Antibody variants against a hemerythrin-like protein from Hyphomonadaceae

The surface in question was a helical face of a hemerythrin-like domain-containing protein from Hyphomonadaceae, where acidic and basic side chains lie among nonpolar ones. The binder was an antibody Fv. All structures and binding outcomes here were computed predictions, and none was measured in an assay.

Target sequence: MIALLETLELEHVAILNTLKAARMAGVHTEAGRELLVNARALIMEHLRKEDEFVYTRMHDDPEAGAVSDQFCDEMRGLAPVLNTFFDKYETSEHASEFSGELGRLLGILQKRITREEFLLYPTVRKAQTAA

Starting design: VH: EVQLQQSGPELVQPGASVKISCKTSGYTFTSIFIHWVKQSHGKSLEWIGGINPERGSTSYKQSFKDKATLTVDKSSSTAYMELNSLTSEDSAVYYCATGALLYWGQGTLVTVSA VL: DILLTQSPAILSVSPGERVSFSCRASQSVIDGIHWFQQRINGSPRLLIEYSDDLKSGIPSRFSGSGSGTDFTLTINSVESEDIADYYCQQRLLYPYTFGSGTKLEIK

In silico complex, binder last:
Amino acid sequence: MIALLETLELEHVAILNTLKAARMAGVHTEAGRELLVNARALIMEHLRKEDEFVYTRMHDDPEAGAVSDQFCDEMRGLAPVLNTFFDKYETSEHASEFSGELGRLLGILQKRITREEFLLYPTVRKAQTAA
Amino acid sequence: EVQLQQSGPELVQPGASVKISCKTSGYTFTSIFIHWVKQSHGKSLEWIGGINPERGSTSYKQSFKDKATLTVDKSSSTAYMELNSLTSEDSAVYYCATGALLYWGQGTLVTVSA
Amino acid sequence: DILLTQSPAILSVSPGERVSFSCRASQSVIDGIHWFQQRINGSPRLLIEYSDDLKSGIPSRFSGSGSGTDFTLTINSVESEDIADYYCQQRLLYPYTFGSGTKLEIK
Repeated sequence: MIALLETLELEHVAILNTLKAARMAGVHTEAGRELLVNARALIMEHLRKEDEFVYTRMHDDPEAGAVSDQFCDEMRGLAPVLNTFFDKYETSEHASEFSGELGRLLGILQKRITREEFLLYPTVRKAQTAA
Repeated sequence: EVQLQQSGPELVQPGASVKISCKTSGYTFTSIFIHWVKQSHGKSLEWIGGINPERGSTSYKQSFKDKATLTVDKSSSTAYMELNSLTSEDSAVYYCATGALLYWGQGTLVTVSA
Repeated sequence: DILLTQSPAILSVSPGERVSFSCRASQSVIDGIHWFQQRINGSPRLLIEYSDDLKSGIPSRFSGSGSGTDFTLTINSVESEDIADYYCQQRLLYPYTFGSGTKLEIK
């Protein structure tokens, strides 16, 4: 569990940096579209690992279960927003809208990541050491 | 468009039970938690509990653990809340809402009378 | 449980005035305060998530601020359609909790 949480924190950096690089390159470029495909893959694997190895395992924990369920619920609300964004911008058809929409998405992701790193992951770490 | 349609008003005797339905449409039912909220007359909102429709797992405010039971029927995209052993203190409007509390049902008035 | 204290209980203002609603949490909720509007006979309507994230379709005269324990909802120029009860809410920890609300009245 502890090593997993460290991996998830490193993935947060990689996800944000890849999205920022995609924003700078733009989806009118092949490099920008490739960066978006890579960011989508990082995000989806990240969310899968959280679901399988954090939320599912922590649900029954008396201290971490409630927090874990809240973050799981929020992730499920976020997932359709992410999929809609990536479906729209993995082509060049909407290039003029891309930078603004990605900026808004980055704001949402940064707030989510902050809550994971300052609330979810510390709560899960505490539950692991208390057991 | 996301919609939550609740069952109609209930007038019940003390000690009875009531089951309120919350039929959802416009999204994948199992993708978002369903929460239930109580609003007594002239009072603030009180969270009762929530349910993960995919796993069926529930969380309750402690004061509602023996009062409310949350269930789902995936085949009809419907969430339910059953309130048991009703008293006048249970008279309220009850809402269902999606996990982010972005979409709300219209509310169900429950009146417990002698 | 995280207690949310809203003040004042009633705000009475003239149209066009700037108004602010206060919400104080009994412990830090970081940015985890959400604001709801409830008009008479209506369901709650989410205005702002996470202290300052104005939801789609909500007029730009609404804004939010604060972090930690002290949060503010502001209407820059009140309109008659803003007559409602306003609630703050936290979803950071179970049980979710709401403030007692502030009623907005127009003079």

Binder residues carry H: for the heavy chain or L: for the light chain, and target residues have no prefix. Numbering is sequential along each chain.

The first variant combined L:Y50E and L:D53E in CDR-L2, and the model rated it less likely to bind than the start. It traded a ring for an acid and lengthened an existing acid. Neither design could be placed reliably on the target, so contacts offered no explanation.

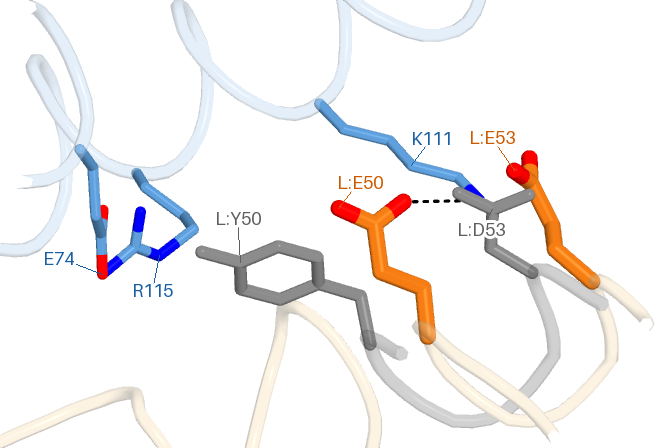
L:Y50E and L:D53E, with old side chains in gray, new ones in orange, and target E74, K111 and R115 in blue. In every panel, a dashed line is a polar contact in that particular model; the text follows the consensus of the predictions, so the two can differ.

L:Y94H, in CDR-L3 of the starting design, also lowered the predicted chance of binding. The ring became smaller and more polar, but the binder's placement stayed too uncertain to interpret.

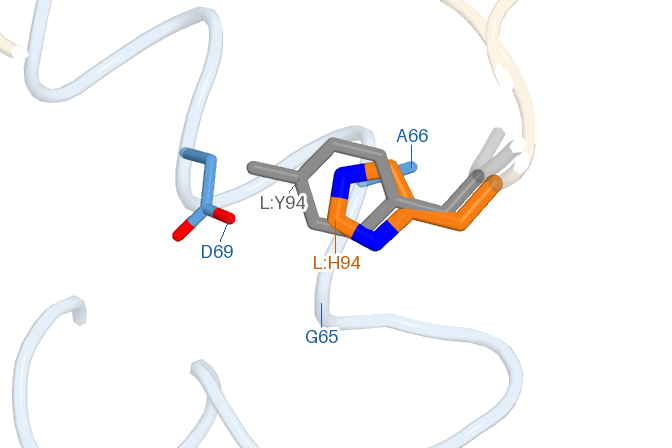
L:Y94H near target G65, A66 and D69, with the old binder laid onto the new pose.

Pairing L:D52S in CDR-L2 with L:L92Y in CDR-L3 made binding less likely than for the start, by the model. A charge was removed and a bulky ring added, again without trustworthy contacts.

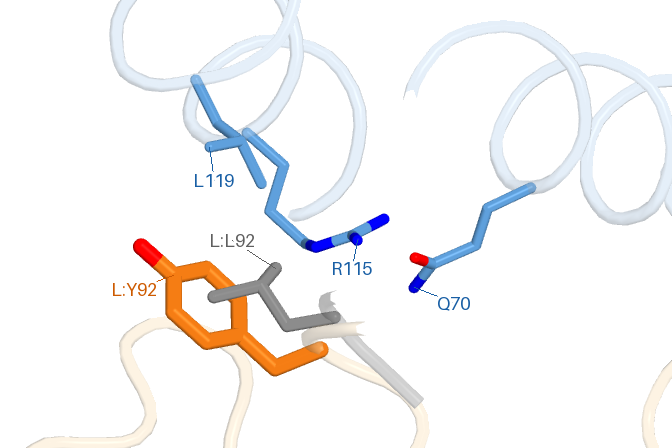
L:L92Y with target Q70, R115 and L119.

With H:F33N in CDR-H1 and H:E54K in CDR-H2, binding was predicted to be less likely. Removing a ring and reversing a charge left the pose unresolved, and the start remained the best design so far.

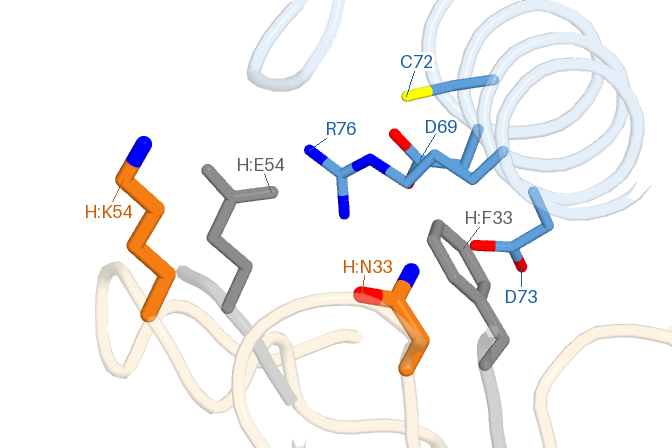
H:F33N and H:E54K with target D69, C72, D73 and R76.

The variant carrying H:A100Q in CDR-H3 and L:D53I in CDR-L2 was far more likely to bind, according to the model. A definite pose appeared, with H:Q100 resting against E74 and L:I53 against G107 and I108. Glutamine offers polar reach that alanine lacks, while isoleucine plausibly suited a nonpolar patch of helix better than aspartate. Neither change was tested alone, and both were carried forward.

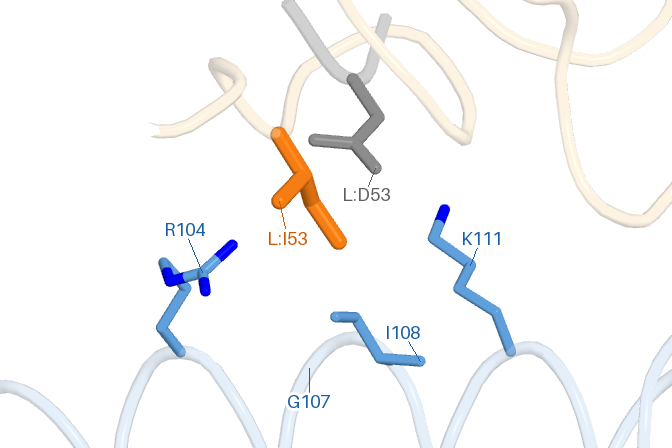
L:D53I with target R104, G107, I108 and K111.

Adding L:I30F in CDR-L1 raised the modelled likelihood of binding. The isoleucine had only grazed T114, R115 and F118, whereas the phenylalanine lay against R115, F118 and L119. Its broad ring probably covered the two hydrophobic residues and the arginine's carbon chain more fully. The change was kept, although L:Y94 lost its packing against Q70.

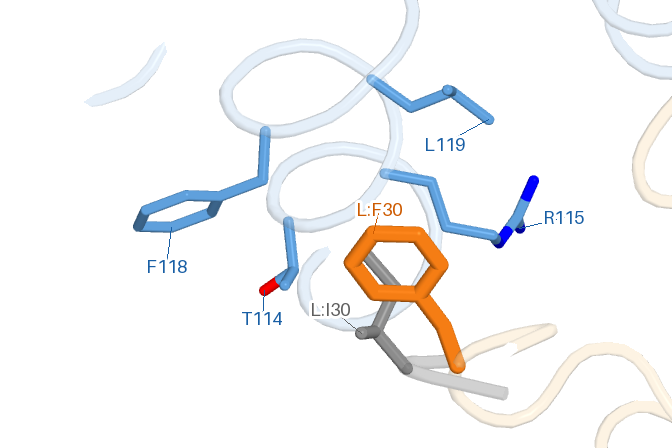
L:I30F with target T114, R115, F118 and L119.

H:H35Q in CDR-H1 together with H:G99A in CDR-H3 made the antibody much less likely to bind in the prediction. H:H35 had pressed against D73 and hydrogen-bonded to it, and H:G99 had brushed the same residue. Afterward no reliable pose remained. Glutamine may have missed the histidine's bonding geometry, or the added methyl may have crowded the loop.

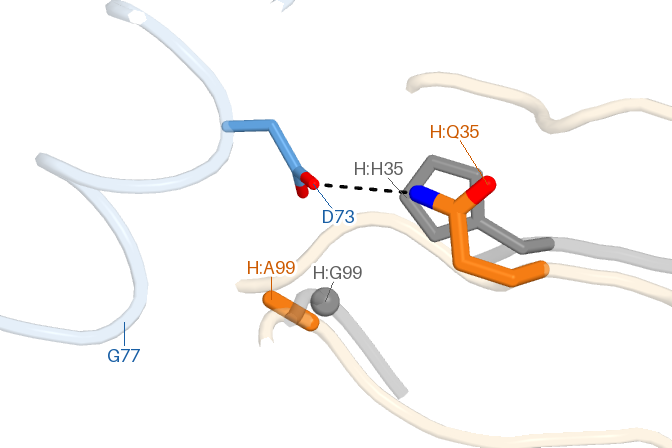
H:H35Q and H:G99A with target D73 and G77.

The model judged L:F30H with L:D52G far less likely to bind than the best design so far. L:F30 had covered R115, F118 and L119, and L:D52 had formed a salt bridge with K111, but the variant could not be placed with confidence. The more polar ring, the missing charge, or both could have been responsible.

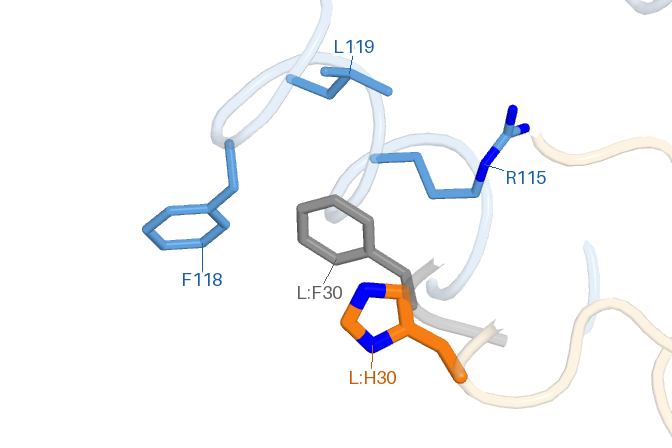
L:F30H with target R115, F118 and L119.

L:G32S in CDR-L1 and L:L93K in CDR-L3 together made binding more likely, by the model. The serine lightly touched R115, where glycine had made no consistent contact, and the lysine leaned on V67 as leucine had, presumably through its carbon chain. These small differences did not clearly explain the gain. Both changes joined the best design so far.

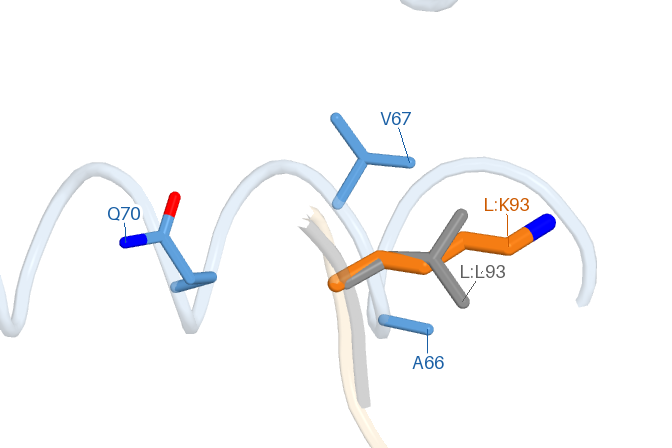
L:L93K with target A66, V67 and Q70.

H:G99N on its own reduced the predicted likelihood of binding. Glycine had skimmed D73, and asparagine reached R76 and G77 as well, but touched all three only faintly. Elsewhere, L:Y50 stopped packing against R115. Considered alongside the earlier alanine variant, this suggested that the loop benefited from glycine's small size or backbone freedom.

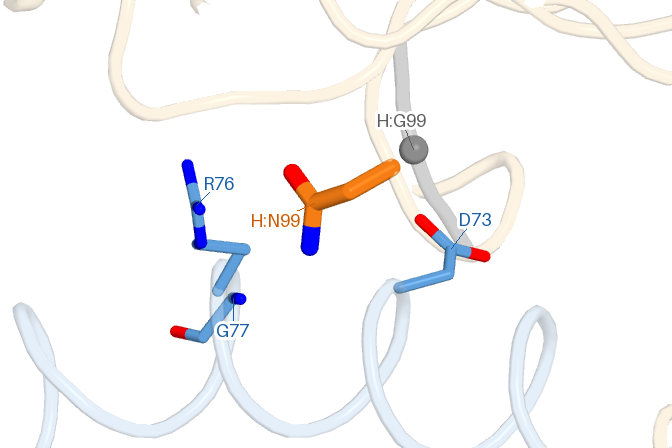
H:G99N with target D73, R76 and G77.

A variant with H:F29Y in CDR-H1 and L:R91Q in CDR-L3 was about as likely to bind as the best design so far, in the model's estimate. H:F29 had lacked a steady contact, while the tyrosine met P80 and N83 and hydrogen-bonded to the latter. L:Q91 retained the arginine's backbone hydrogen bond to Q70. L:S32 gained a hydrogen bond to R115, but L:Y50 lost its packing there. The added contacts brought no net benefit, and neither change was kept.

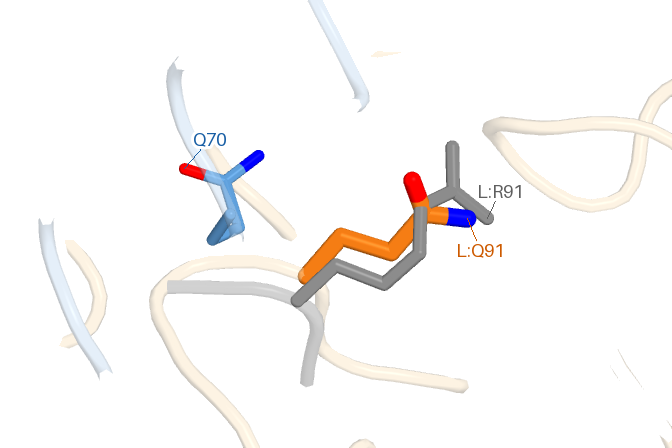
L:R91Q with target Q70.

After H:R55F in CDR-H2, binding was computed to be far less likely. The arginine had formed a salt bridge with D51 and a hydrogen bond with T56, despite lying near the like charge of R76. Phenylalanine only rested against H59. H:F33 gained packing on D69, but the hydrogen bonds from H:S59 to D69 and L:R91 to Q70 disappeared, as did the contact of L:K93 with V67. The arginine's polar bonds apparently helped seat both chains, outweighing any repulsion.

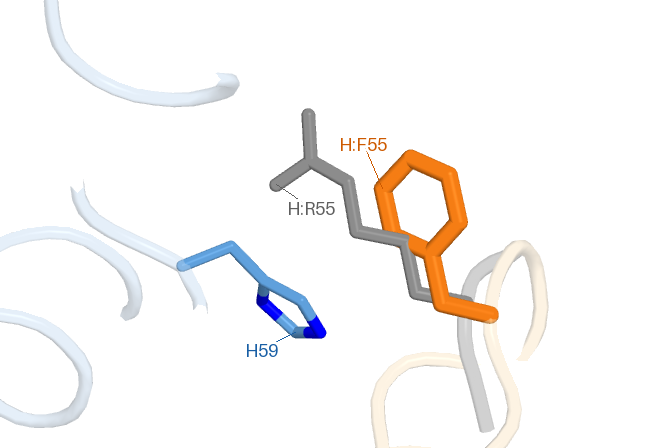
H:R55F near target H59, with the old binder laid onto the new pose.

Combining H:S59T in CDR-H2 with L:F30Y sharply lowered the modelled chance of binding. The serine's hydrogen bond to D69 became a glancing contact, and the tyrosine merely grazed R115 where phenylalanine had covered R115, F118 and L119. Also lost were the packing of L:Y50 on R115, that of L:K93 on V67, and the backbone hydrogen bond between L:Y94 and A66. An extra methyl or hydroxyl may have disturbed a close fit, though their effects could not be separated.

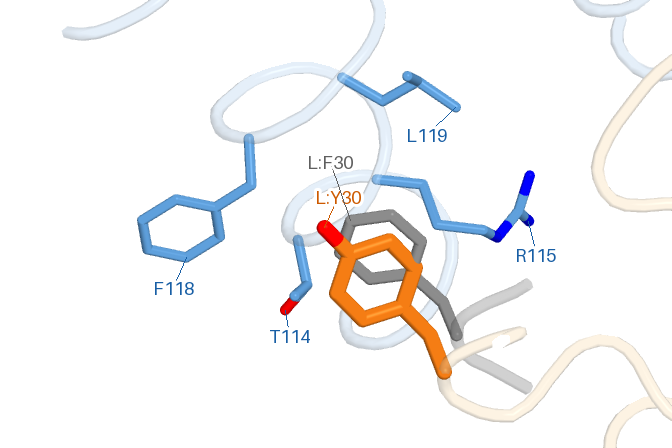
L:F30Y with target T114, R115, F118 and L119.

L:I53R and L:L54Y, neighbors in CDR-L2, left the antibody far less likely to bind, by the model. L:I53 had by then been lying against K111, and L:L54 had made a backbone hydrogen bond to R104. The variant had no dependable pose. Repulsion between the new arginine and these basic residues was a plausible cause, but the larger tyrosine could also have contributed.

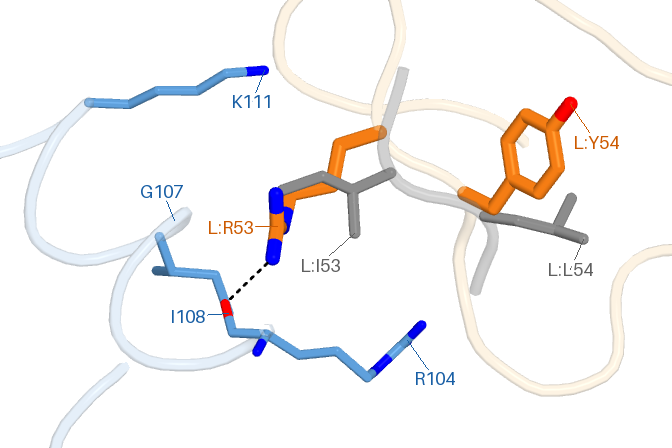
L:I53R and L:L54Y with target R104, G107, I108 and K111.

The best design overall carried H:A100Q, L:I30F, L:G32S, L:D53I and L:L93K. It had a confidently predicted interface and, by the model, was far more likely to bind than the start.

Final design: VH: EVQLQQSGPELVQPGASVKISCKTSGYTFTSIFIHWVKQSHGKSLEWIGGINPERGSTSYKQSFKDKATLTVDKSSSTAYMELNSLTSEDSAVYYCATGQLLYWGQGTLVTVSA VL: DILLTQSPAILSVSPGERVSFSCRASQSVFDSIHWFQQRINGSPRLLIEYSDILKSGIPSRFSGSGSGTDFTLTINSVESEDIADYYCQQRLKYPYTFGSGTKLEIK

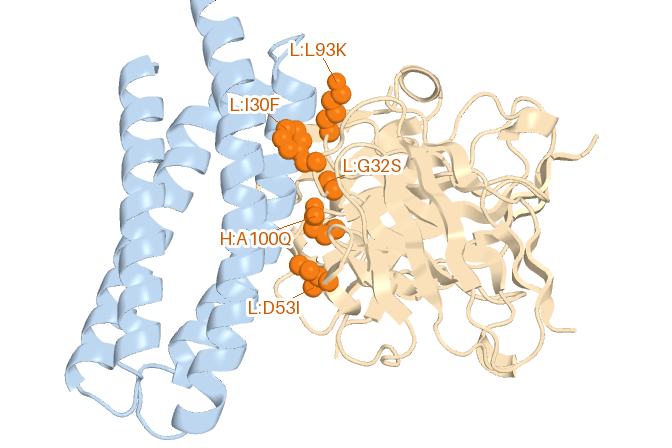
The whole final complex, with the target in pale blue, the binder in pale orange, and side chains that differ from the start as orange spheres.

The predictions favored hydrogen-bonding side chains over the target's acidic stretch. H:H35, H:Q100 and L:Y96 converged on D73, while H:S59 bonded to D69 and L:Y50 to E74. Opposite charges paired around them: H:R55 with D51, H:E54 with R76, and L:D31 and L:D52 with K111. For packing, the model preferred phenylalanine at L:30 over R115, F118 and L119, supported by L:L92. It also placed the nonpolar L:I53 along K111, the ring of H:F33 over C72, D73 and R76, and that of L:Y94 over A66, D69 and Q70.

Single changes gave the clearest support for phenylalanine at L:30, arginine at H:55 and glycine at H:99. Evidence against a charge at L:53, a polar ring at L:30, or replacing H:H35 or H:S59 came only from paired changes and was less certain. Overall, the predictions favored keeping nonpolar cover on F118 and L119, preserving the polar partners of D51, D69 and D73, and avoiding added bulk at H:99.